The target is a tetracyclin repressor-like C-terminal domain-containing protein from Actinomycetota: MLDSEQRRTFAALADVLIPASGPMPSATAAGVPEALIDQVLGYRPDLAETFAGAVASCAGQGPEAALDELAARRPDQFQALTLLTAGAYFLSPQVKSALPYDSPPRAAHDDTDAYVDMLVDVVERGFPTA

The starting binder is a nanobody: EVQLVESGGGLVQPGRSLTLSCAASGFTISTYIMGWYRQAPGKQRELVAAISGDRTNYADSVKGRFTISRDNAKNSIYLQMNSLRPEDTALYYCARGSIVHISFVSVWGQGTQVTVSS

Here is the predicted structure of the unmutated complex.
Amino acid sequence: MLDSEQRRTFAALADVLIPASGPMPSATAAGVPEALIDQVLGYRPDLAETFAGAVASCAGQGPEAALDELAARRPDQFQALTLLTAGAYFLSPQVKSALPYDSPPRAAHDDTDAYVDMLVDVVERGFPTA
Amino acid sequence: EVQLVESGGGLVQPGRSLTLSCAASGFTISTYIMGWYRQAPGKQRELVAAISGDRTNYADSVKGRFTISRDNAKNSIYLQMNSLRPEDTALYYCARGSIVHISFVSVWGQGTQVTVSS
């Protein structure tokens, strides 16, 4: 479980990763740093230590600079951070109601990055048509 | 500092080709969904193309003519524009989306003008 300082640090990172856009909430507006991230950490306990390390590495810094540095120096931590943030986002009832579908699309791949590939499929359906 | 810098715009005749480049600094482009938007005079800014990992998407009006690509070593994306039409005349913007969708634009470039005229 994240403590209050960890949640504040994570909230700032999450909003850089997923800002608000039109009808779609930001990560914090969707509730990601609250109960949703705890749920996702429960689904992926194998990533919990790596995720906590990512958040700790970013403490006391501007979130954009922290994320850029983390991606360069600890790609394993950065990958865990982005995967779990995206996963938590799509659990949000607010996010689900803002999408044209009630459930996320099925992943096309069978590895640790399969969840991100599934989220990209959702993005394709949001691509505007002329 | 996080920046996107477009280049490669210009005046070209209909039917010709042009390549736009966008160099990113302050972040790693492979992390985010990246894309090109354009805004013609008097019109709303519209998505032209997006790239995430190996996946690409295009507006219907440019499919088959435009190709988005990425070079991770140069931290850059490109837009190859073939068979240009006067209707492609616009200010073209490089955009950083979120990790989940291109419409979540968090960083815009300054734009590069493309003019297609006889």

The site is a patch of helices and loops on the target. The binder's CDR3 loop sets I99, V100 and F104 against a largely hydrophobic surface that includes target L17, I18, A86, Y89 and F90. Binder R96 forms a salt bridge with target E64, CDR1 reaches target F78, and CDR2 and the framework meet target F127. Residues are numbered sequentially along each chain, with no antibody scheme. All structures and outcomes here are computed rather than measured, so read every effect on binding as a prediction.

What happens with V100L/F104G in CDR3, where V100 rests on target I18, A86 and F90, and F104 covers target I18, P19, S21, M24 and Y89? The variant ranks lower than the start, which remains the running best. No reliable pose emerges. Losing the ring or crowding position 100 could each be responsible.

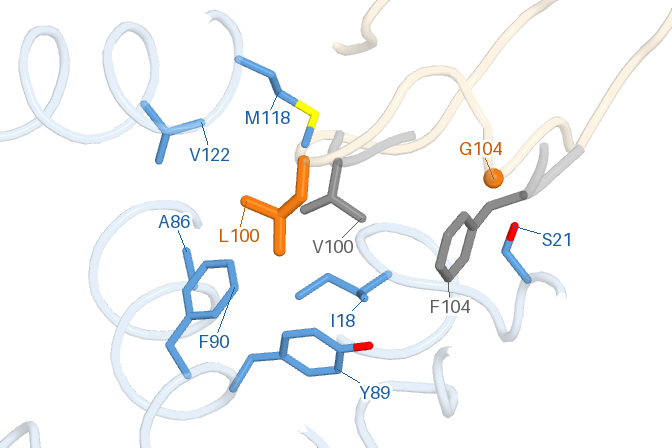
V100L/F104G near target I18, S21, Y89 and F90, with old side chains in gray, new ones in orange and target residues in blue. Throughout, dashed lines are the polar contacts of just the one model drawn; the text follows the consensus of the predictions, so the two can differ.

How does T31Q/H101G fare, given that T31 in CDR1 touches target F78 and H101 in CDR3 touches target V123 and G126? It ranks about level with the start and is not kept. In a shifted pose, Q31 meets target A71, G101 has no stable partner, and the backbone hydrogen bond to target S21 passes from binder S103 to V105. The gains and losses may simply cancel.

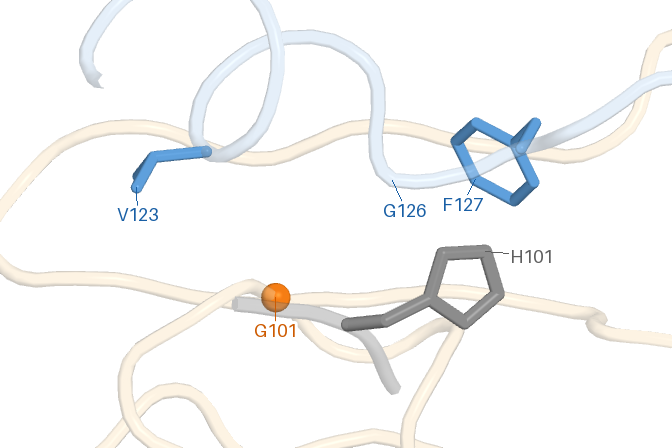
H101G beside target V123, G126 and F127.

What does Y32F do to a CDR1 tyrosine that only grazes target V16 and L67? This step scores above the start and becomes the running best. The pose shifts, and F32 lies against target L17. Only a hydroxyl has been removed, so a plain ring probably suits these aliphatic neighbors better.

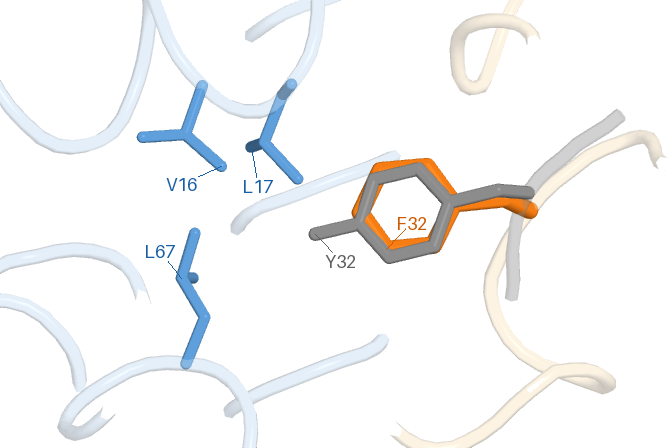
Y32F among target V16, L17 and L67.

With F32 in place, R55 in CDR2 just brushes target H109 and T112, and S106 in CDR3 just brushes target P19, so what comes of R55Y/S106Y? The pair ranks lower than the running best. The binder shifts, with Y106 reaching target V16 and E64 and Y55 finding no lasting contact. A ring beside target E64 might disturb its salt bridge, though either substitution could be at fault.

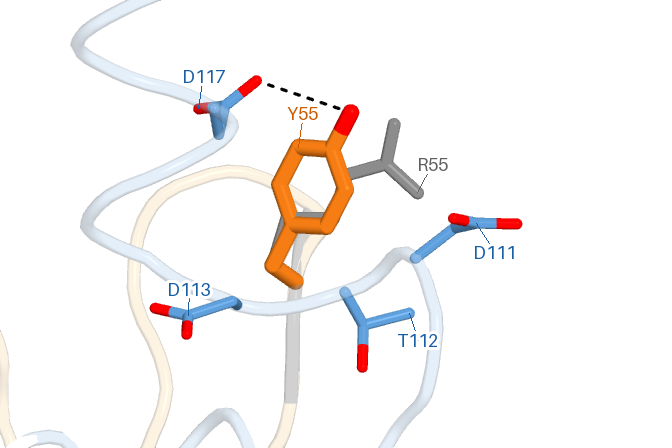
R55Y near target D111, T112, D113 and D117, with the old binder overlaid on the new pose.

What about T28H/V100D, when T28 in CDR1 hydrogen-bonds to target D68 through both backbone and side chain, and V100 sits on target I18, A86 and F90? The variant scores far below the running best and cannot be placed with confidence. Burying a carboxylate among hydrophobic groups is usually costly, which makes D100 a likely cause. The loss of threonine's hydroxyl may add to it.

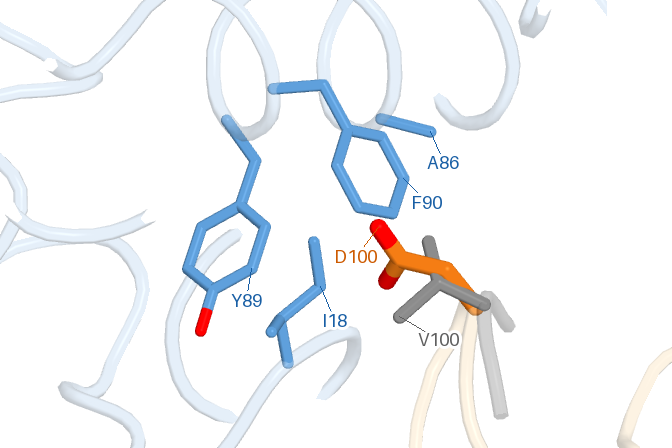
V100D overlaid on the earlier pose, by target I18, A86, Y89 and F90.

Where does R55Y/S98Y land, with R55 lightly touching target H109 and T112, and S98 in CDR3 skimming target L17, I18 and P19? It ranks far lower, and its pose is uncertain. Since R55Y also appears in a milder loss, suspicion falls on Y98. A serine with little contact may still occupy a space too tight for a ring.

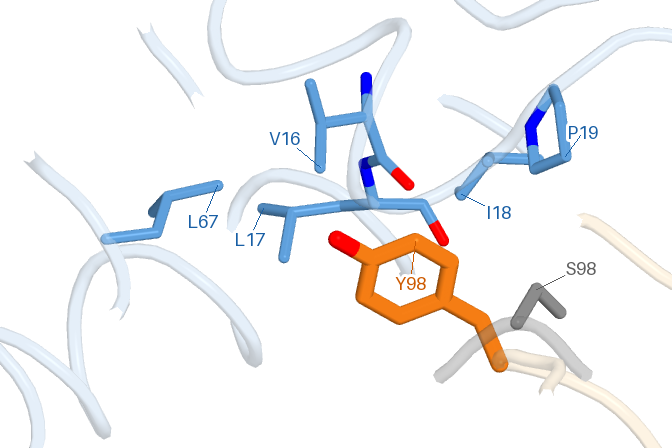
S98Y overlaid on the earlier pose, by target L17, I18 and P19.

What follows from H101M/F104N in CDR3, where H101 now leans on target R106 and F104 spans target I18, P19, S21, M24 and Y89? The design ranks higher, and both substitutions join F32 in the running best. The binder takes a different pose, with M101 against target M24 and N104 against target S21. Flexible methionine may take over some of the ring's hydrophobic role, but this step cannot divide the credit.

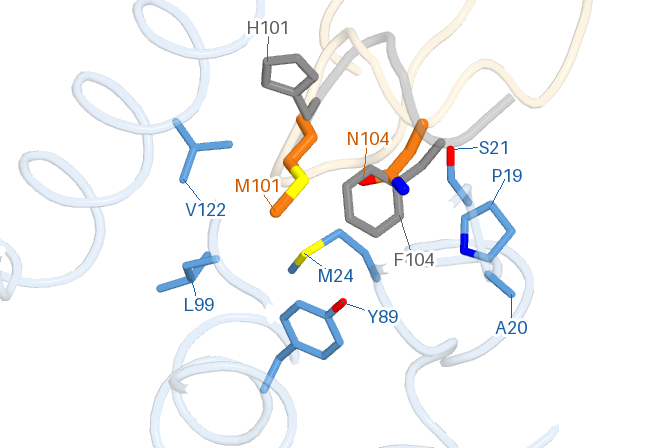
H101M/F104N with target P19, S21, M24, Y89 and V122.

How does the design respond to R96H, at the CDR3 arginine that pairs with target E64? It scores far below the running best, with no dependable pose. Histidine is shorter and mostly uncharged at neutral pH, so it probably cannot maintain the salt bridge. As a lone substitution, it ties the loss directly to position 96.

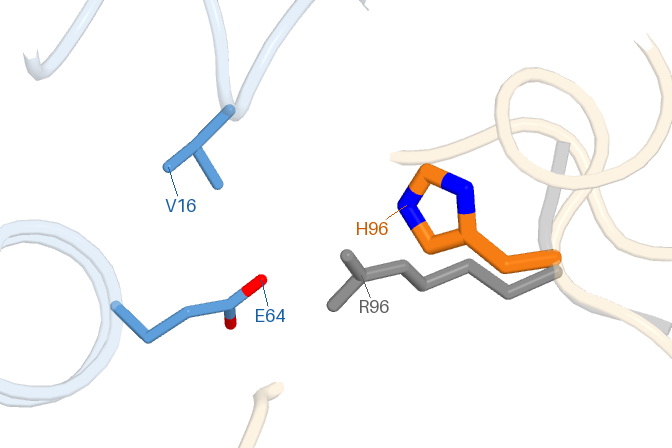
R96H overlaid on the earlier pose, near target V16 and E64.

What is the effect of T31I/S106G, with T31 against target F78 and S106 only grazing target P19? The pair scores above the running best and is carried forward. I31 contacts both target A71 and F78, while G106 still scarcely meets target P19. Elsewhere, the binder gains a backbone hydrogen bond from T28 to target D68, and F32 and L47 gain contacts with target V16 and G126, respectively, although N104 leaves target S21. Fuller hydrophobic packing by isoleucine is a plausible reason, and glycine may also help the loop settle.

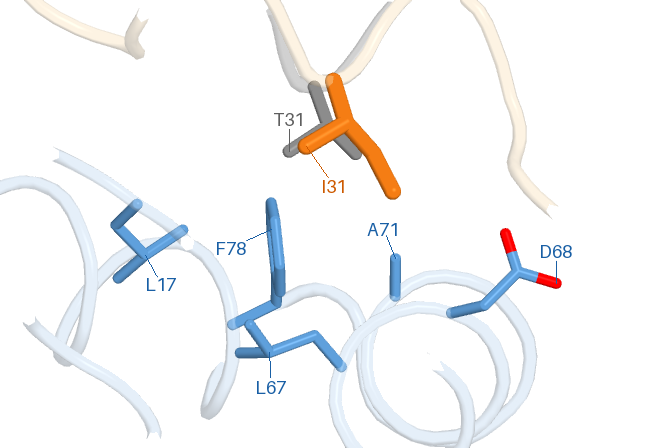
T31I beside target L67, D68, A71 and F78.

How does F27R/V100W compare, when F27 in CDR1 brushes target E64 and D68, and V100 nestles among target I18, A86, Y89 and F90? It ranks far lower. R27 makes a backbone hydrogen bond to target D68, and W100 trades target A86 and F90 for target M24, L99 and Y115. In the shifted pose, binder I31 loses target A71, and binder L47 loses target G126 and F127. The bulky indole may be pushing the binder out of position.

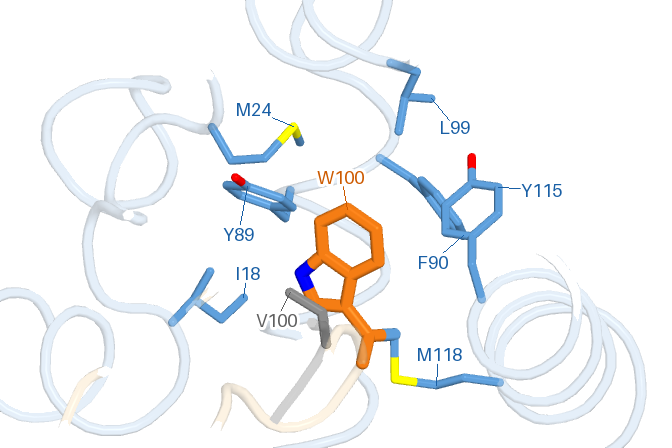
V100W among target I18, M24, Y89, F90, L99 and Y115.

And F27K/N57Y, which changes the same lightly engaged F27 along with N57, a CDR2 residue lying on target E124 and F127? This variant also scores far below the running best. K27 forms a backbone hydrogen bond to target D68, and Y57 keeps only target F127. The pose shifts, giving binder I102 new contacts with target G126 and F127 but costing I31, L47 and A59 some of theirs. Both steps that put a charge at position 27 fare badly, perhaps because phenylalanine supports the shape of CDR1, though neither isolates it.

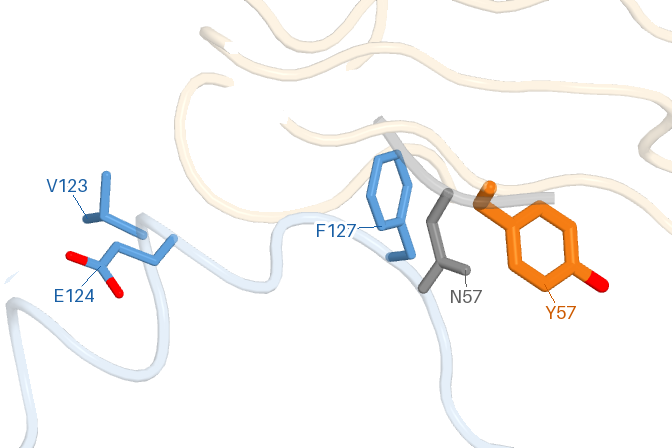
N57Y next to target V123, E124 and F127.

What does N104Y bring, where the asparagine touches target P19 and hydrogen-bonds to its backbone? The result ranks far lower. Y104 lies along target S21, P23 and M24, with a backbone hydrogen bond to S21, while the binder shifts and loses CDR1 contacts with target D68 and A71. Earlier designs accommodate phenylalanine here, so the likely lesson is that the pose adopted with M101 favors asparagine's size and hydrogen bond.

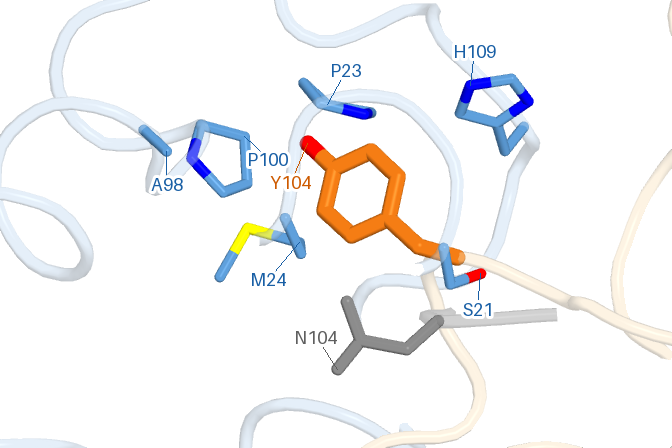
N104Y near target S21, P23 and M24, with the old binder overlaid on the new pose.

How does I99L/V100F turn out, given that I99 contacts target L17, I18 and T82, and V100 contacts target I18, A86, Y89 and F90? It scores far below the running best. Binder L99 retains the backbone hydrogen bond to target L17 but packs only against target T82, and F100 misses target A86. Binder L47, A50 and S98 lose contacts too. Both new residues are hydrophobic, which suggests that shape is the problem.

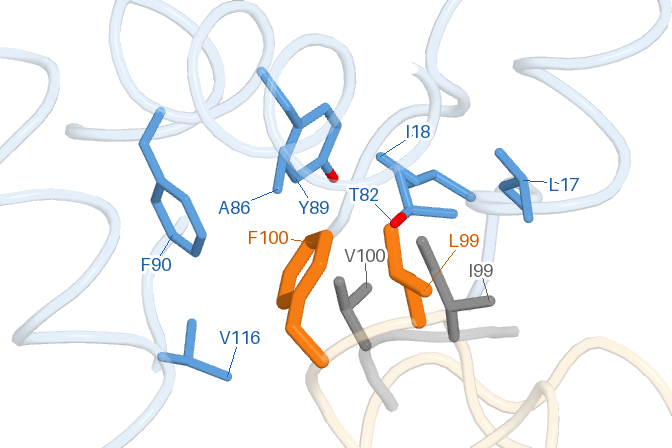
I99L/V100F with target L17, I18, T82, A86, Y89 and F90.

What if the step is A59Y/I99L, pairing that change at I99 with one at A59, which rests on target F127 from CDR2? The design ranks lower. Y59 hardly reaches target F127, whereas binder L99 keeps isoleucine's contacts and adds target T85 and A86. The weakened contact at position 59 may matter, but the contacts do not clearly explain the result.

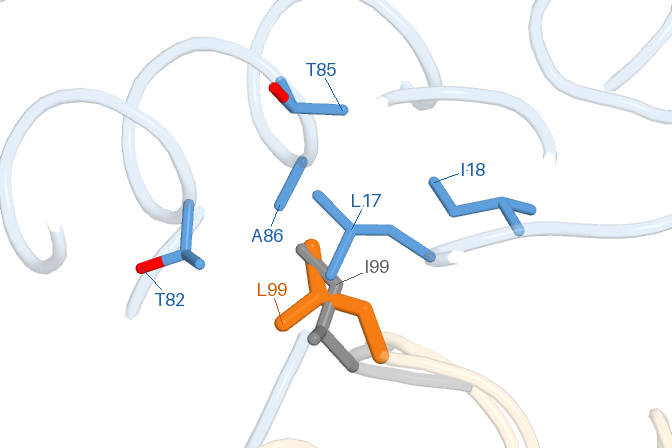
I99L beside target L17, I18, T82, T85 and A86.

Where does N57Y/V100I stand, with N57 on target E124 and F127, and V100 in its hollow of target I18, A86, Y89 and F90? It scores below the running best. The pose shifts, Y57 merely skims target A107 and A108, and I100 lacks the contact with target A86. Binder L47 and A50 also come away from target F127. Even one extra carbon may be awkward at position 100, although Y57 could equally account for the loss.

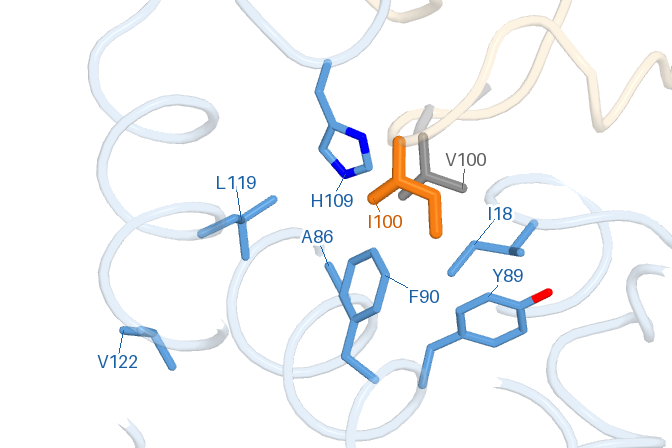
V100I among target I18, A86, Y89 and F90.

What results from S98L/I102N in CDR3, where S98 now sits against target I18 and I102 against target G126? The variant ranks far lower and yields no trustworthy pose. Leucine may crowd position 98, as suspected for tyrosine, or the polar asparagine may give up useful packing.

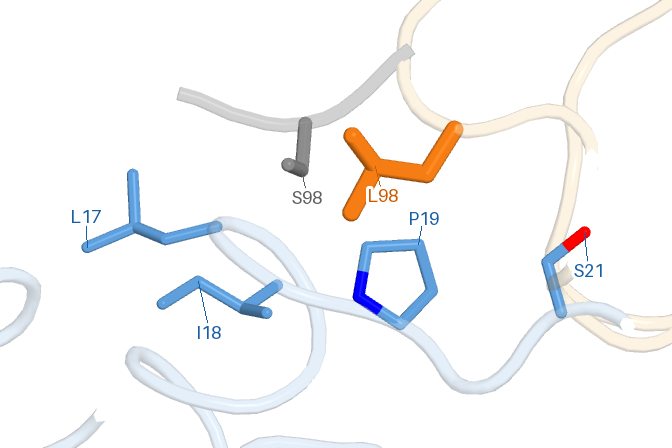
S98L overlaid on the earlier pose, by target L17, I18, P19 and S21.

The best design overall carries T31I/Y32F/H101M/F104N/S106G, ranks far higher than the start and has a confidently predicted interface: EVQLVESGGGLVQPGRSLTLSCAASGFTISIFIMGWYRQAPGKQRELVAAISGDRTNYADSVKGRFTISRDNAKNSIYLQMNSLRPEDTALYYCARGSIVMISNVGVWGQGTQVTVSS

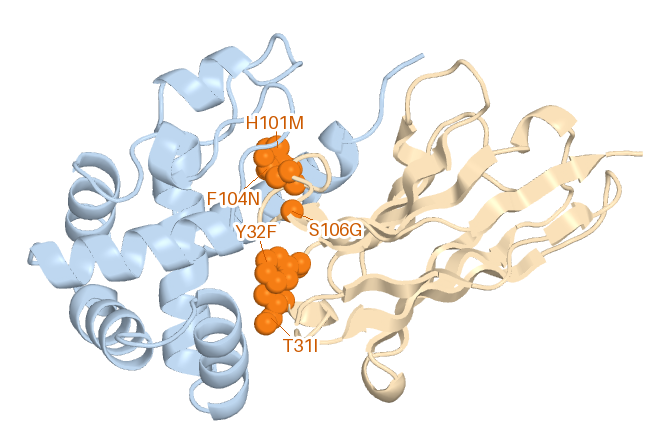
The whole final complex, with the target in pale blue, the binder in pale orange and side chains that differ from the start as orange spheres.

The predictions favor a binder whose CDR3 fits closely into the target's hydrophobic patch. That means I99 on target L17, I18 and T82, with a backbone hydrogen bond to L17, and a compact V100 among target I18, A86, Y89 and F90. Every variant that replaces either ranks lower, though always with a second substitution present. Single substitutions give firmer support for arginine at 96 opposite target E64, asparagine over tyrosine at 104 beside the backbone of target P19, and phenylalanine over tyrosine at 32 near target V16 and L17.

Around this center, the favored design places hydrophobic I31 on target A71 and F78, and M101 on target M24, F90 and V122. Binder T28 hydrogen-bonds to target D68, while L47, A50, N57 and A59 gather around target F127. The predictions argue for keeping positions 98 and 106 small, and against charge or bulk at 100, a positive charge at 27, and tyrosines at 55, 57 or 59, although these cautions come from paired substitutions. A larger side chain that gains contacts of its own often does so in a design that loses others across the interface.